Q: The target is a DUF559 domain-containing protein from Actinomycetota.

Target sequence: MSTLPTRRDAAPSLAAYLRDNAHAFTRAQLLGGWSRHQLDVSLSMRTVVRLLPDVYASADHVHNAVVKGDALNLWAPRGLVTGRLALHLYSSELPTPITAHLVVPHGDRMDAPPGIRVHQTGPLGQSCAPQAVRCTTPERALLDAWRYAVPRDRRDLLYEALWSRVCTWRQLRREAARAPRVAGRRDLERVLGWFAGGATSPLEVRAQYETFADARFRDFEWQVDLGLGSRRATADMLHRRAMLVVELDGERYHSSRKDLIDDRNRDVDLAAAGYLTVRLGWDDVVRRPQWCRERLLSIIAARLERHGRS

Starting minibinder: MTEEEKKEIEKKAREIVEAQGMKVTVNVDKDAKPNVAILLEKLEFLAKLNKGKSVSFIYYGIKGVIEPK

Computed backbone of the complex, before any changes:
């Protein structure tokens, strides 16, 4: 393997190179390109830090997820990064964890420093390398994230990961079925059962079984074909008496002209048939669930009052 | 990135991975801008630690699969 040195006429300092490259490096790798003195100076000045035994990075990157993943790979080369750190590496929109989780083969006993949890497990199986960091597969990383999460956080974690499409619910279900032990398995299988009950998105599952699950919403019908003449109009949520349709409209960047026209035509057809259409998105349901509940109940009450007059 | 740069990256990746007894398929995005020295070290690491099994990877617009011959 070639060393990391650059040409002498434009060679960066060790500290600058590590600052400009958000990765972790072994001492041997660094001494292939810089002197022992240059490394010692950078450590003394605290521009470079030792993250783990024999593993170094720029002080500017100590909270960087890729750098943490690199460090774990170098520190425990027979292990795989898993759980929330791996999920973040697969999809940067998912949050970085405070505690990093690593799976290693049986017999690889390690004294993990604070912030790292090491789990001995059977066969590690196939790995993937998001951001060139050796991780468990997306579905195994999600299963591990569920397994190691505080129970109250598990469902939110699951919905967010599936929403970001790190894997499908079917891939996760298959992975869970192969695992001999999963903390929280009953609840995991219950939620996966909701996905299996229809070809629904995480937004629709969350809305139906969490946000709008209480008795105040029992009059809603779900995934209803309204049968508007020769044209089909399927509603995500329908309050029949209030003639209220609620569309669970995921955040989409795709915008084919046909899709936009179909949506507009559907809205017109529903309005012509006397329906009010309300659209709620992922951020609405996740960030302000009580607002969603109160708003829908207010709309239902107003429409029932209007329809009840003679 | 030029086609010549893309081919050079693919050639170097193949040489590093094949030295470990594995093969690699690499796709380089037109806008990829990797640190090539770091990429090659990462591919060598992946090839060494995944002998007998496939591993997919993504690194700054370069993606591929390292797999047994």
């Amino acid at each position: 393997m070639s060393t990391l040195p650059t040409r002498r006429d434009a060679a960066p300092s060790l500290a600058a190179y590590l600052r400009d490259n958000a990765h972790a490096f072994t001492r041997a790798q660094l001494l292939g390109g810089w002197s022992r003195h240059q490394l010692d100076v950078s450590l003394s000045m605290r521009t470079v830090v030792r993250l783990l035994p024999d593993v170094y990075a720029s002080a500017d990157h100590v909270h960087n997820a890729v750098v943490k993943g690199d460090a774990l790979n170098l520190w425990a080369p027979r292990g795989l990064v898993t759980g929330r750190l791996a999920l973040h590496l697969y999809s940067s929109e998912l949050p970085t964890p405070i505690t990093a989780h690593l799976v290693v083969p049986h017999g690889d006993r390690m004294d993990a420093p604070p912030g790292i949890r090491v789990h001995q497990t059977g066969p590690l199986g196939q790995s993937c390398a998001p951001q060139a960091v050796r991780c468990t597969t997306p579905e195994r990383a999600l299963l591990d994230a569920w397994r190691y999460a505080v129970p109250r956080d598990r469902r939110d974690l699951l919905y967010e990961a599936l929403w970001s499409r790190v894997c499908t619910w079917r891939q996760l279900r298959r992975e869970a079925a192969r695992a001999p032990r999963v903390a929280g398995r009953r609840d995991l299988e219950r939620v996966l059962g909701w996905f299996a009950g229809g070809a629904t998105s995480p937004l629709e599952v969350r809305a139906q079984y969490e946000t709008f699950a209480d008795a105040r919403f029992r009059d809603f019908e779900w995934q209803v074909d309204l049968g508007l003449g020769s044209r089909r109009a399927t509603a995500d949520m329908l309050h029949r008496r209030a003639m209220l349709v609620v569309e669970l409209d995921g955040e989409r960047y795709h915008s084919s002209r046909k899709d936009l026209i179909d949506d507009r035509n559907r809205d017109v057809d529903l309005a012509a048939a006397g329906y009010l259409t309300v659209r709620l998105g992922w951020d609405d349901v996740v960030r302000r669930p009580q607002w969603c509940r109160e708003r829908l109940l207010s709309i239902i009450a107003a429409r029932l009052e209007r329809h009840g007059r003679s | 990135m030029t086609e010549e740069e893309k081919k050079e990256i693919e050639k170097k990746a193949r040489e590093i991975v094949e030295a470990q007894g594995m093969k690699v398929t690499v796709n380089v995005d037109k806008d990829a801008k990797p640190n090539v020295a770091i990429l090659l070290e990462k591919l060598e690491f992946l090839a060494k630690l995944n002998k007998g099994k496939s591993v997919s990877f993504i690194y700054y617009g370069i993606k591929g699969v390292i797999e047994p011959k």

A: Every structure and effect on binding here is a computed prediction, not a measurement.

Q: What does the binder mutation Y59->D do? In strand 2, Y59 hydrogen-bonds to the target's H23 and rests against H23 and A132.

A: It is predicted to be severely damaging, and no reliable bound arrangement emerges. A short, charged aspartate probably cannot replace the ring's packing. The starting design remains the baseline.

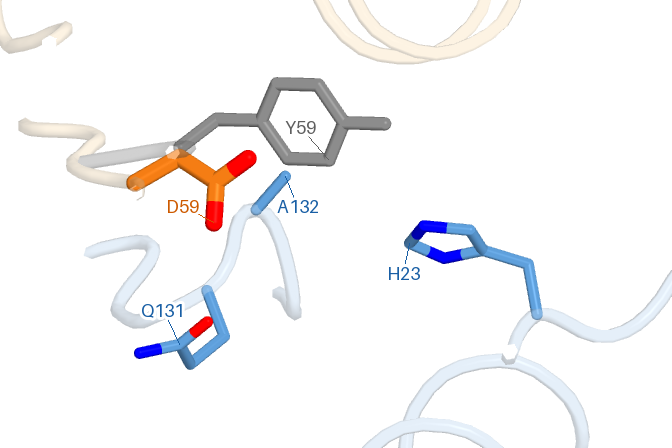
Y59->D overlaid on the baseline pose near target H23, Q131 and A132, with the old side chain gray, the new one orange and target residues blue. Here and below, any dashes link polar atoms that lie close in one sampled model; the text counts only contacts that most of the models share.

Q: What about L40->E in helix 2, where the leucine has no consistent contact with the target?

A: Predicted affinity is about the same, so L40 stays. The glutamate grazes target T3, while binder F45 loses contact with target P77. Position 40 seems too peripheral to matter much.

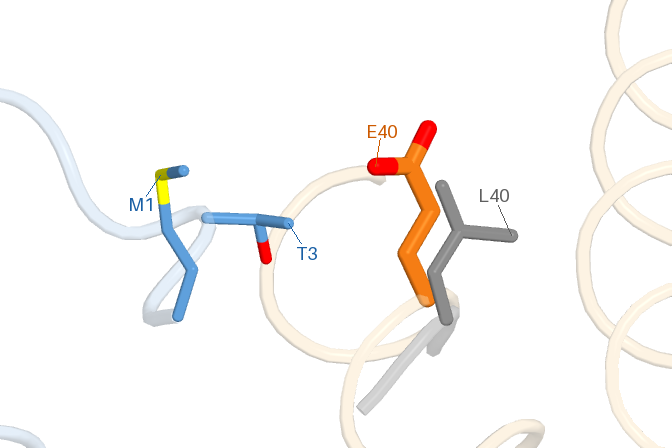
L40->E, shown with target M1 and T3.

Q: L46, on the same helix, lies against target A129 and R134. How does L46->Q fare?

A: Predicted affinity decreases sharply, and the binder cannot be placed with confidence. Leucine likely suits the alanine methyl group and the arginine's hydrocarbon stretch better than a polar amide does.

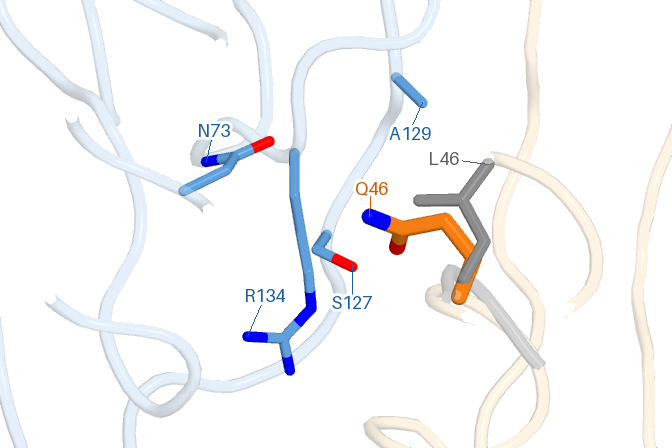
L46->Q overlaid on the baseline pose, with target N73, S127, A129 and R134.

Q: Its neighbor F45 nestles against target N73, P77 and R134. What happens with F45->Y?

A: This mutation is predicted to be damaging. Tyrosine contacts target L74 in place of those partners, which suggests that the added hydroxyl does not fit where the ring originally sits.

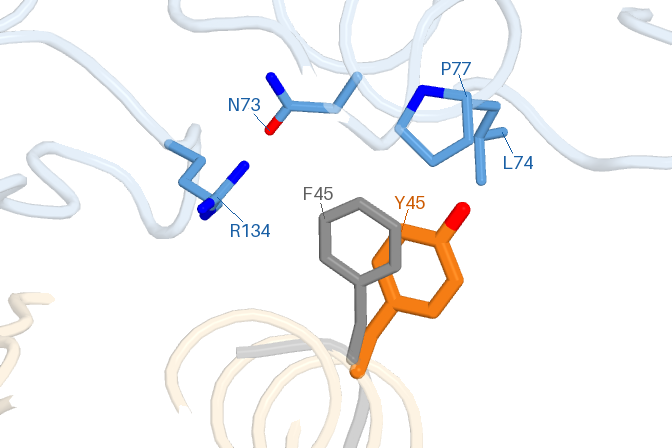
F45->Y among target N73, L74, P77 and R134.

Q: And F45->R, replacing that same ring with a flexible, positive side chain?

A: Predicted affinity decreases against the baseline. Arginine also trades the original partners for target L74, so the patch may prefer a wholly nonpolar ring. F45 stays.

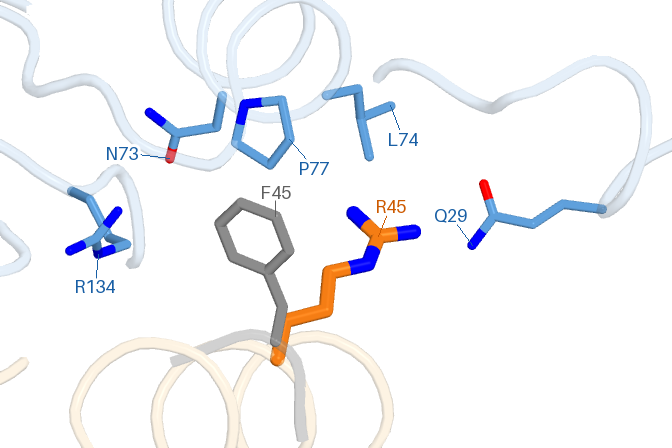
F45->R, with target Q29, N73, L74, P77 and R134.

Q: E41 in helix 2 touches target L4 and hydrogen-bonds to target Q29. What does E41->H do?

A: It is predicted to be advantageous, and this design becomes the baseline. Histidine gives up L4 but keeps a hydrogen bond to Q29 and also lies against it. A polar ring may help by supplying both interactions at once.

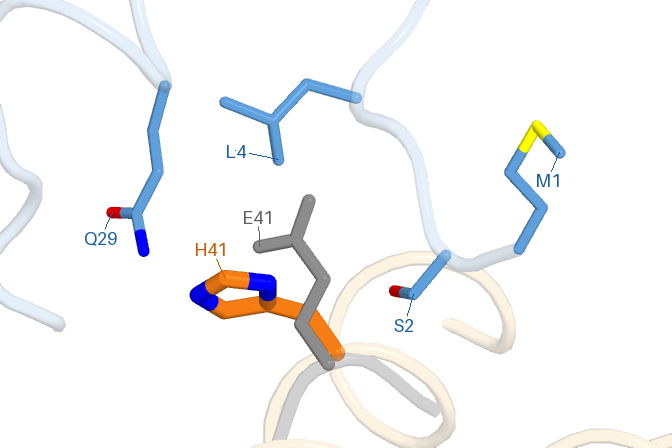
E41->H beside target M1, S2, L4 and Q29.

Q: A helical turn along, E44 just brushes target S2. How about E44->H?

A: Predicted affinity decreases greatly, leaving no dependable model of the complex. The faint original contact does not explain so large an effect. E44 is retained.

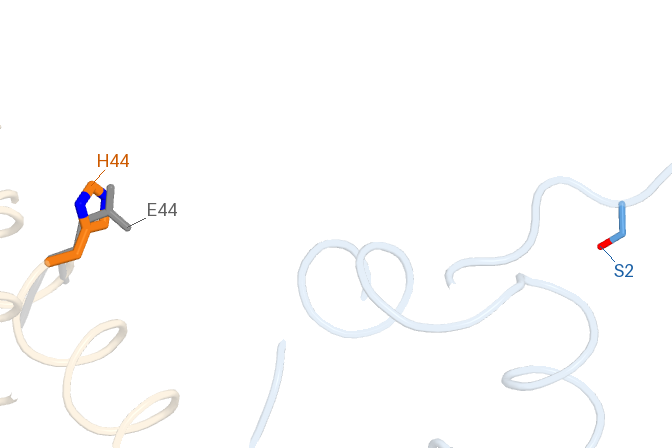
E44->H, shown with target S2.

Q: In strand 2, F57 has only a glancing contact with target A129. What comes of F57->V?

A: The mutation is predicted to be tolerated, with no clear gain, so F57 stays. Valine settles against target A129 and A132. It suits strands well, and a large ring appears unnecessary here.

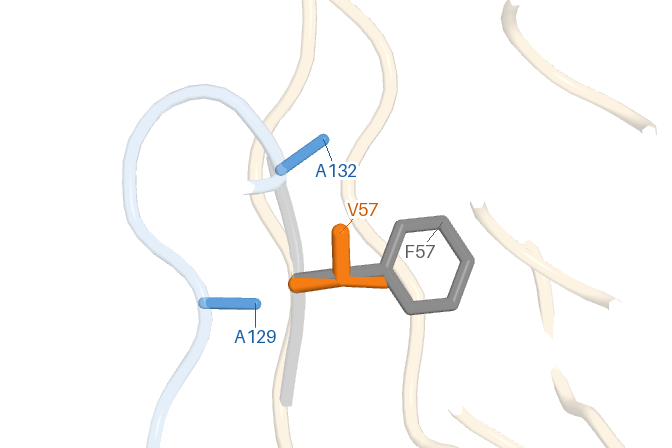
F57->V next to target A129 and A132.

Q: The backbone of binder I58 hydrogen-bonds to the backbone of target A129, Q131 and A132. What is the effect of I58->S?

A: Predicted affinity increases, and S58 joins H41 in the baseline. The backbone pairing persists, the serine side chain adds a hydrogen bond to the backbone of Q131, and binder F57 now rests against A129. A small hydroxyl probably suits this loop's available backbone better than a branched hydrocarbon.

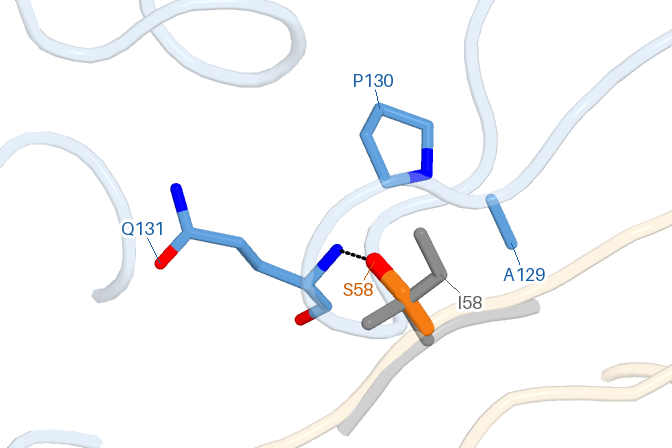
I58->S alongside target A129, P130 and Q131.

Q: V55, in the same strand, sits against target C128. What about V55->Y?

A: A large decrease in affinity is predicted. Tyrosine loses C128 and only skims target S127, while binder I38 loses contact with target F25. The ring may be too bulky for this spot, disturbing the fit farther away.

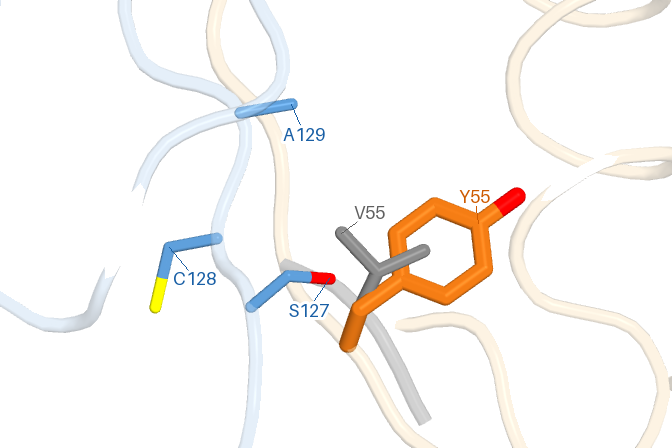
V55->Y, with target S127, C128 and A129.

Q: With H41 and S58 in place, binder F45 contacts target N73 and P77. How does F45->Y behave in this setting?

A: Again it is predicted to be damaging. Tyrosine shifts to target L74, and the backbone of binder L49 loses its hydrogen bond to target R134. The repeat suggests a local mismatch with the hydroxyl.

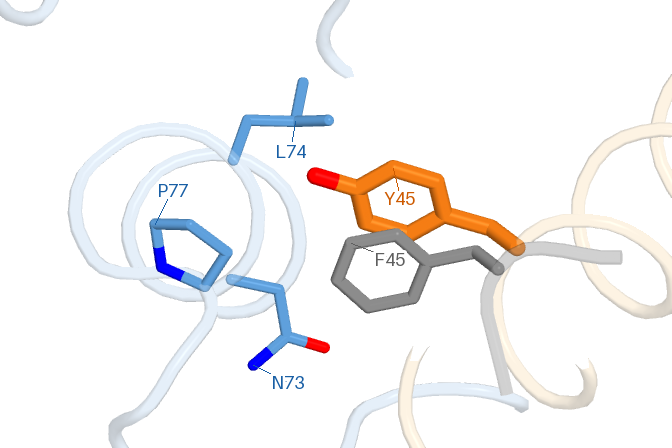
F45->Y near target N73, L74 and P77.

Q: K53, in a binder loop, lightly touches target G125. What does K53->N change?

A: Predicted affinity holds roughly steady, and the baseline keeps K53. Asparagine makes no lasting target contact, so the lysine's touch probably contributes little.

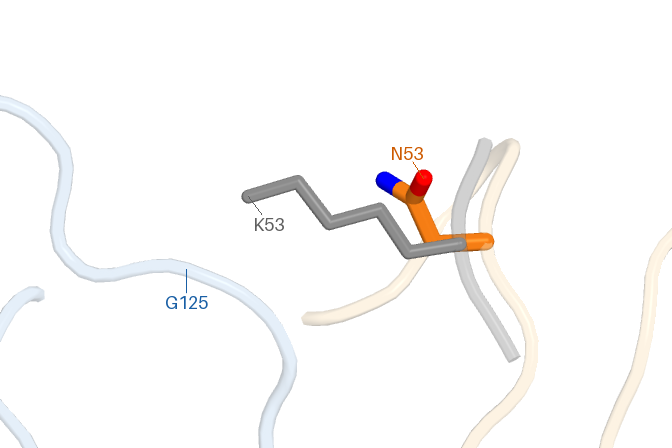
K53->N, shown with target G125.

Q: In the current baseline, E44 grazes target M1. What happens with E44->Q?

A: This is predicted to be tolerated, and the baseline is unchanged. Glutamine has no persistent contact with the target. The negative charge thus seems dispensable, and the E44->H result may reflect something about histidine itself, though the baselines differ.

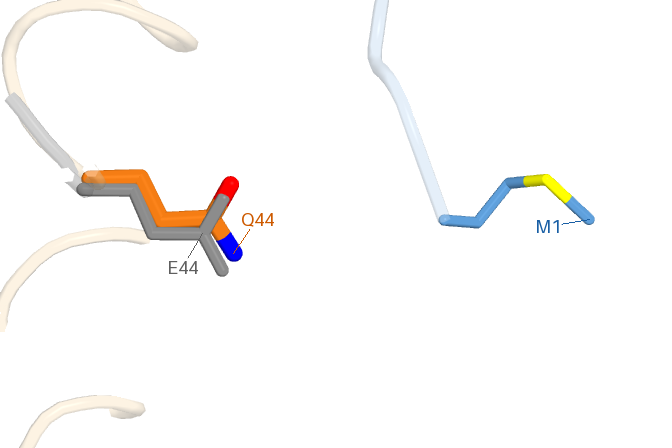
E44->Q, shown with target M1.

Q: L49 in helix 2 leans on target P77 and R134, and its backbone hydrogen-bonds to R134. How does L49->A fare?

A: Predicted affinity increases, and A49 is carried forward. Alanine loses P77 but preserves both the packing and the backbone hydrogen bond with R134. The smaller side chain may relieve crowding, although the contacts alone do not explain the gain.

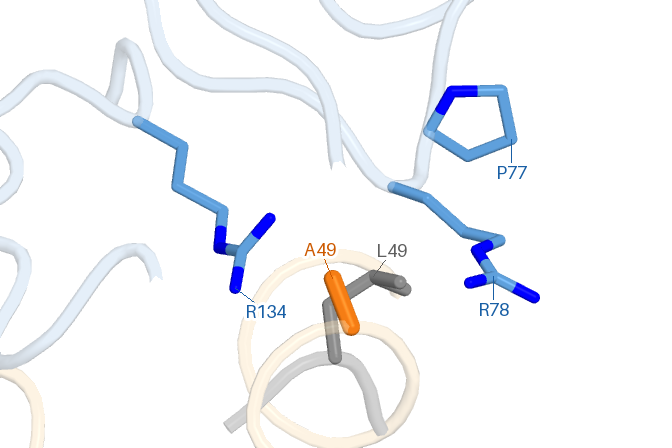
L49->A beside target P77, R78 and R134.

Q: Which design comes out best overall?

A: The one combining E41->H, I58->S and L49->A. Its predicted binding is far better than that of the start, and its interface is modelled with confidence.

Its sequence is: MTEEEKKEIEKKAREIVEAQGMKVTVNVDKDAKPNVAILLHKLEFLAKANKGKSVSFSYYGIKGVIEPK

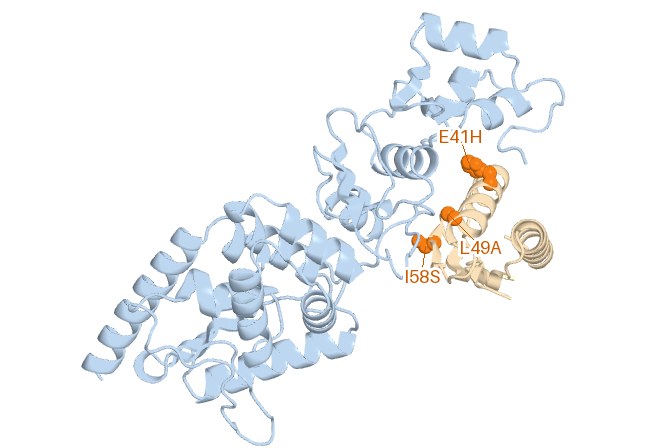
The whole final complex, with the target pale blue, the binder pale orange and the changed side chains H41, S58 and A49 as orange spheres.

Q: What does this target want from a binder?

A: The predictions favor an interface carried by helix 2 and strand 2. On the helix, they favor histidine at 41 for target Q29, phenylalanine at 45 against target N73, P77 and R134, leucine at 46 against target A129 and R134, and a small alanine at 49. Binder I38 packs against the target, K42 forms a salt bridge with target D70, and N50 hydrogen-bonds to target S127 and R134, though no mutation probes these positions.

On the strand, they favor backbone pairing with the target loop from A129 to A132, a compact valine at 55 against target C128, a serine hydroxyl at 58, and tyrosine at 59 against target H23 and A132.

Binder positions 40, 53 and 57 appear more forgiving, and 44 accepts glutamine. The predictions argue against histidine at 44, tyrosine or arginine at 45, a polar amide at 46, a bulky ring at 55 and aspartate at 59.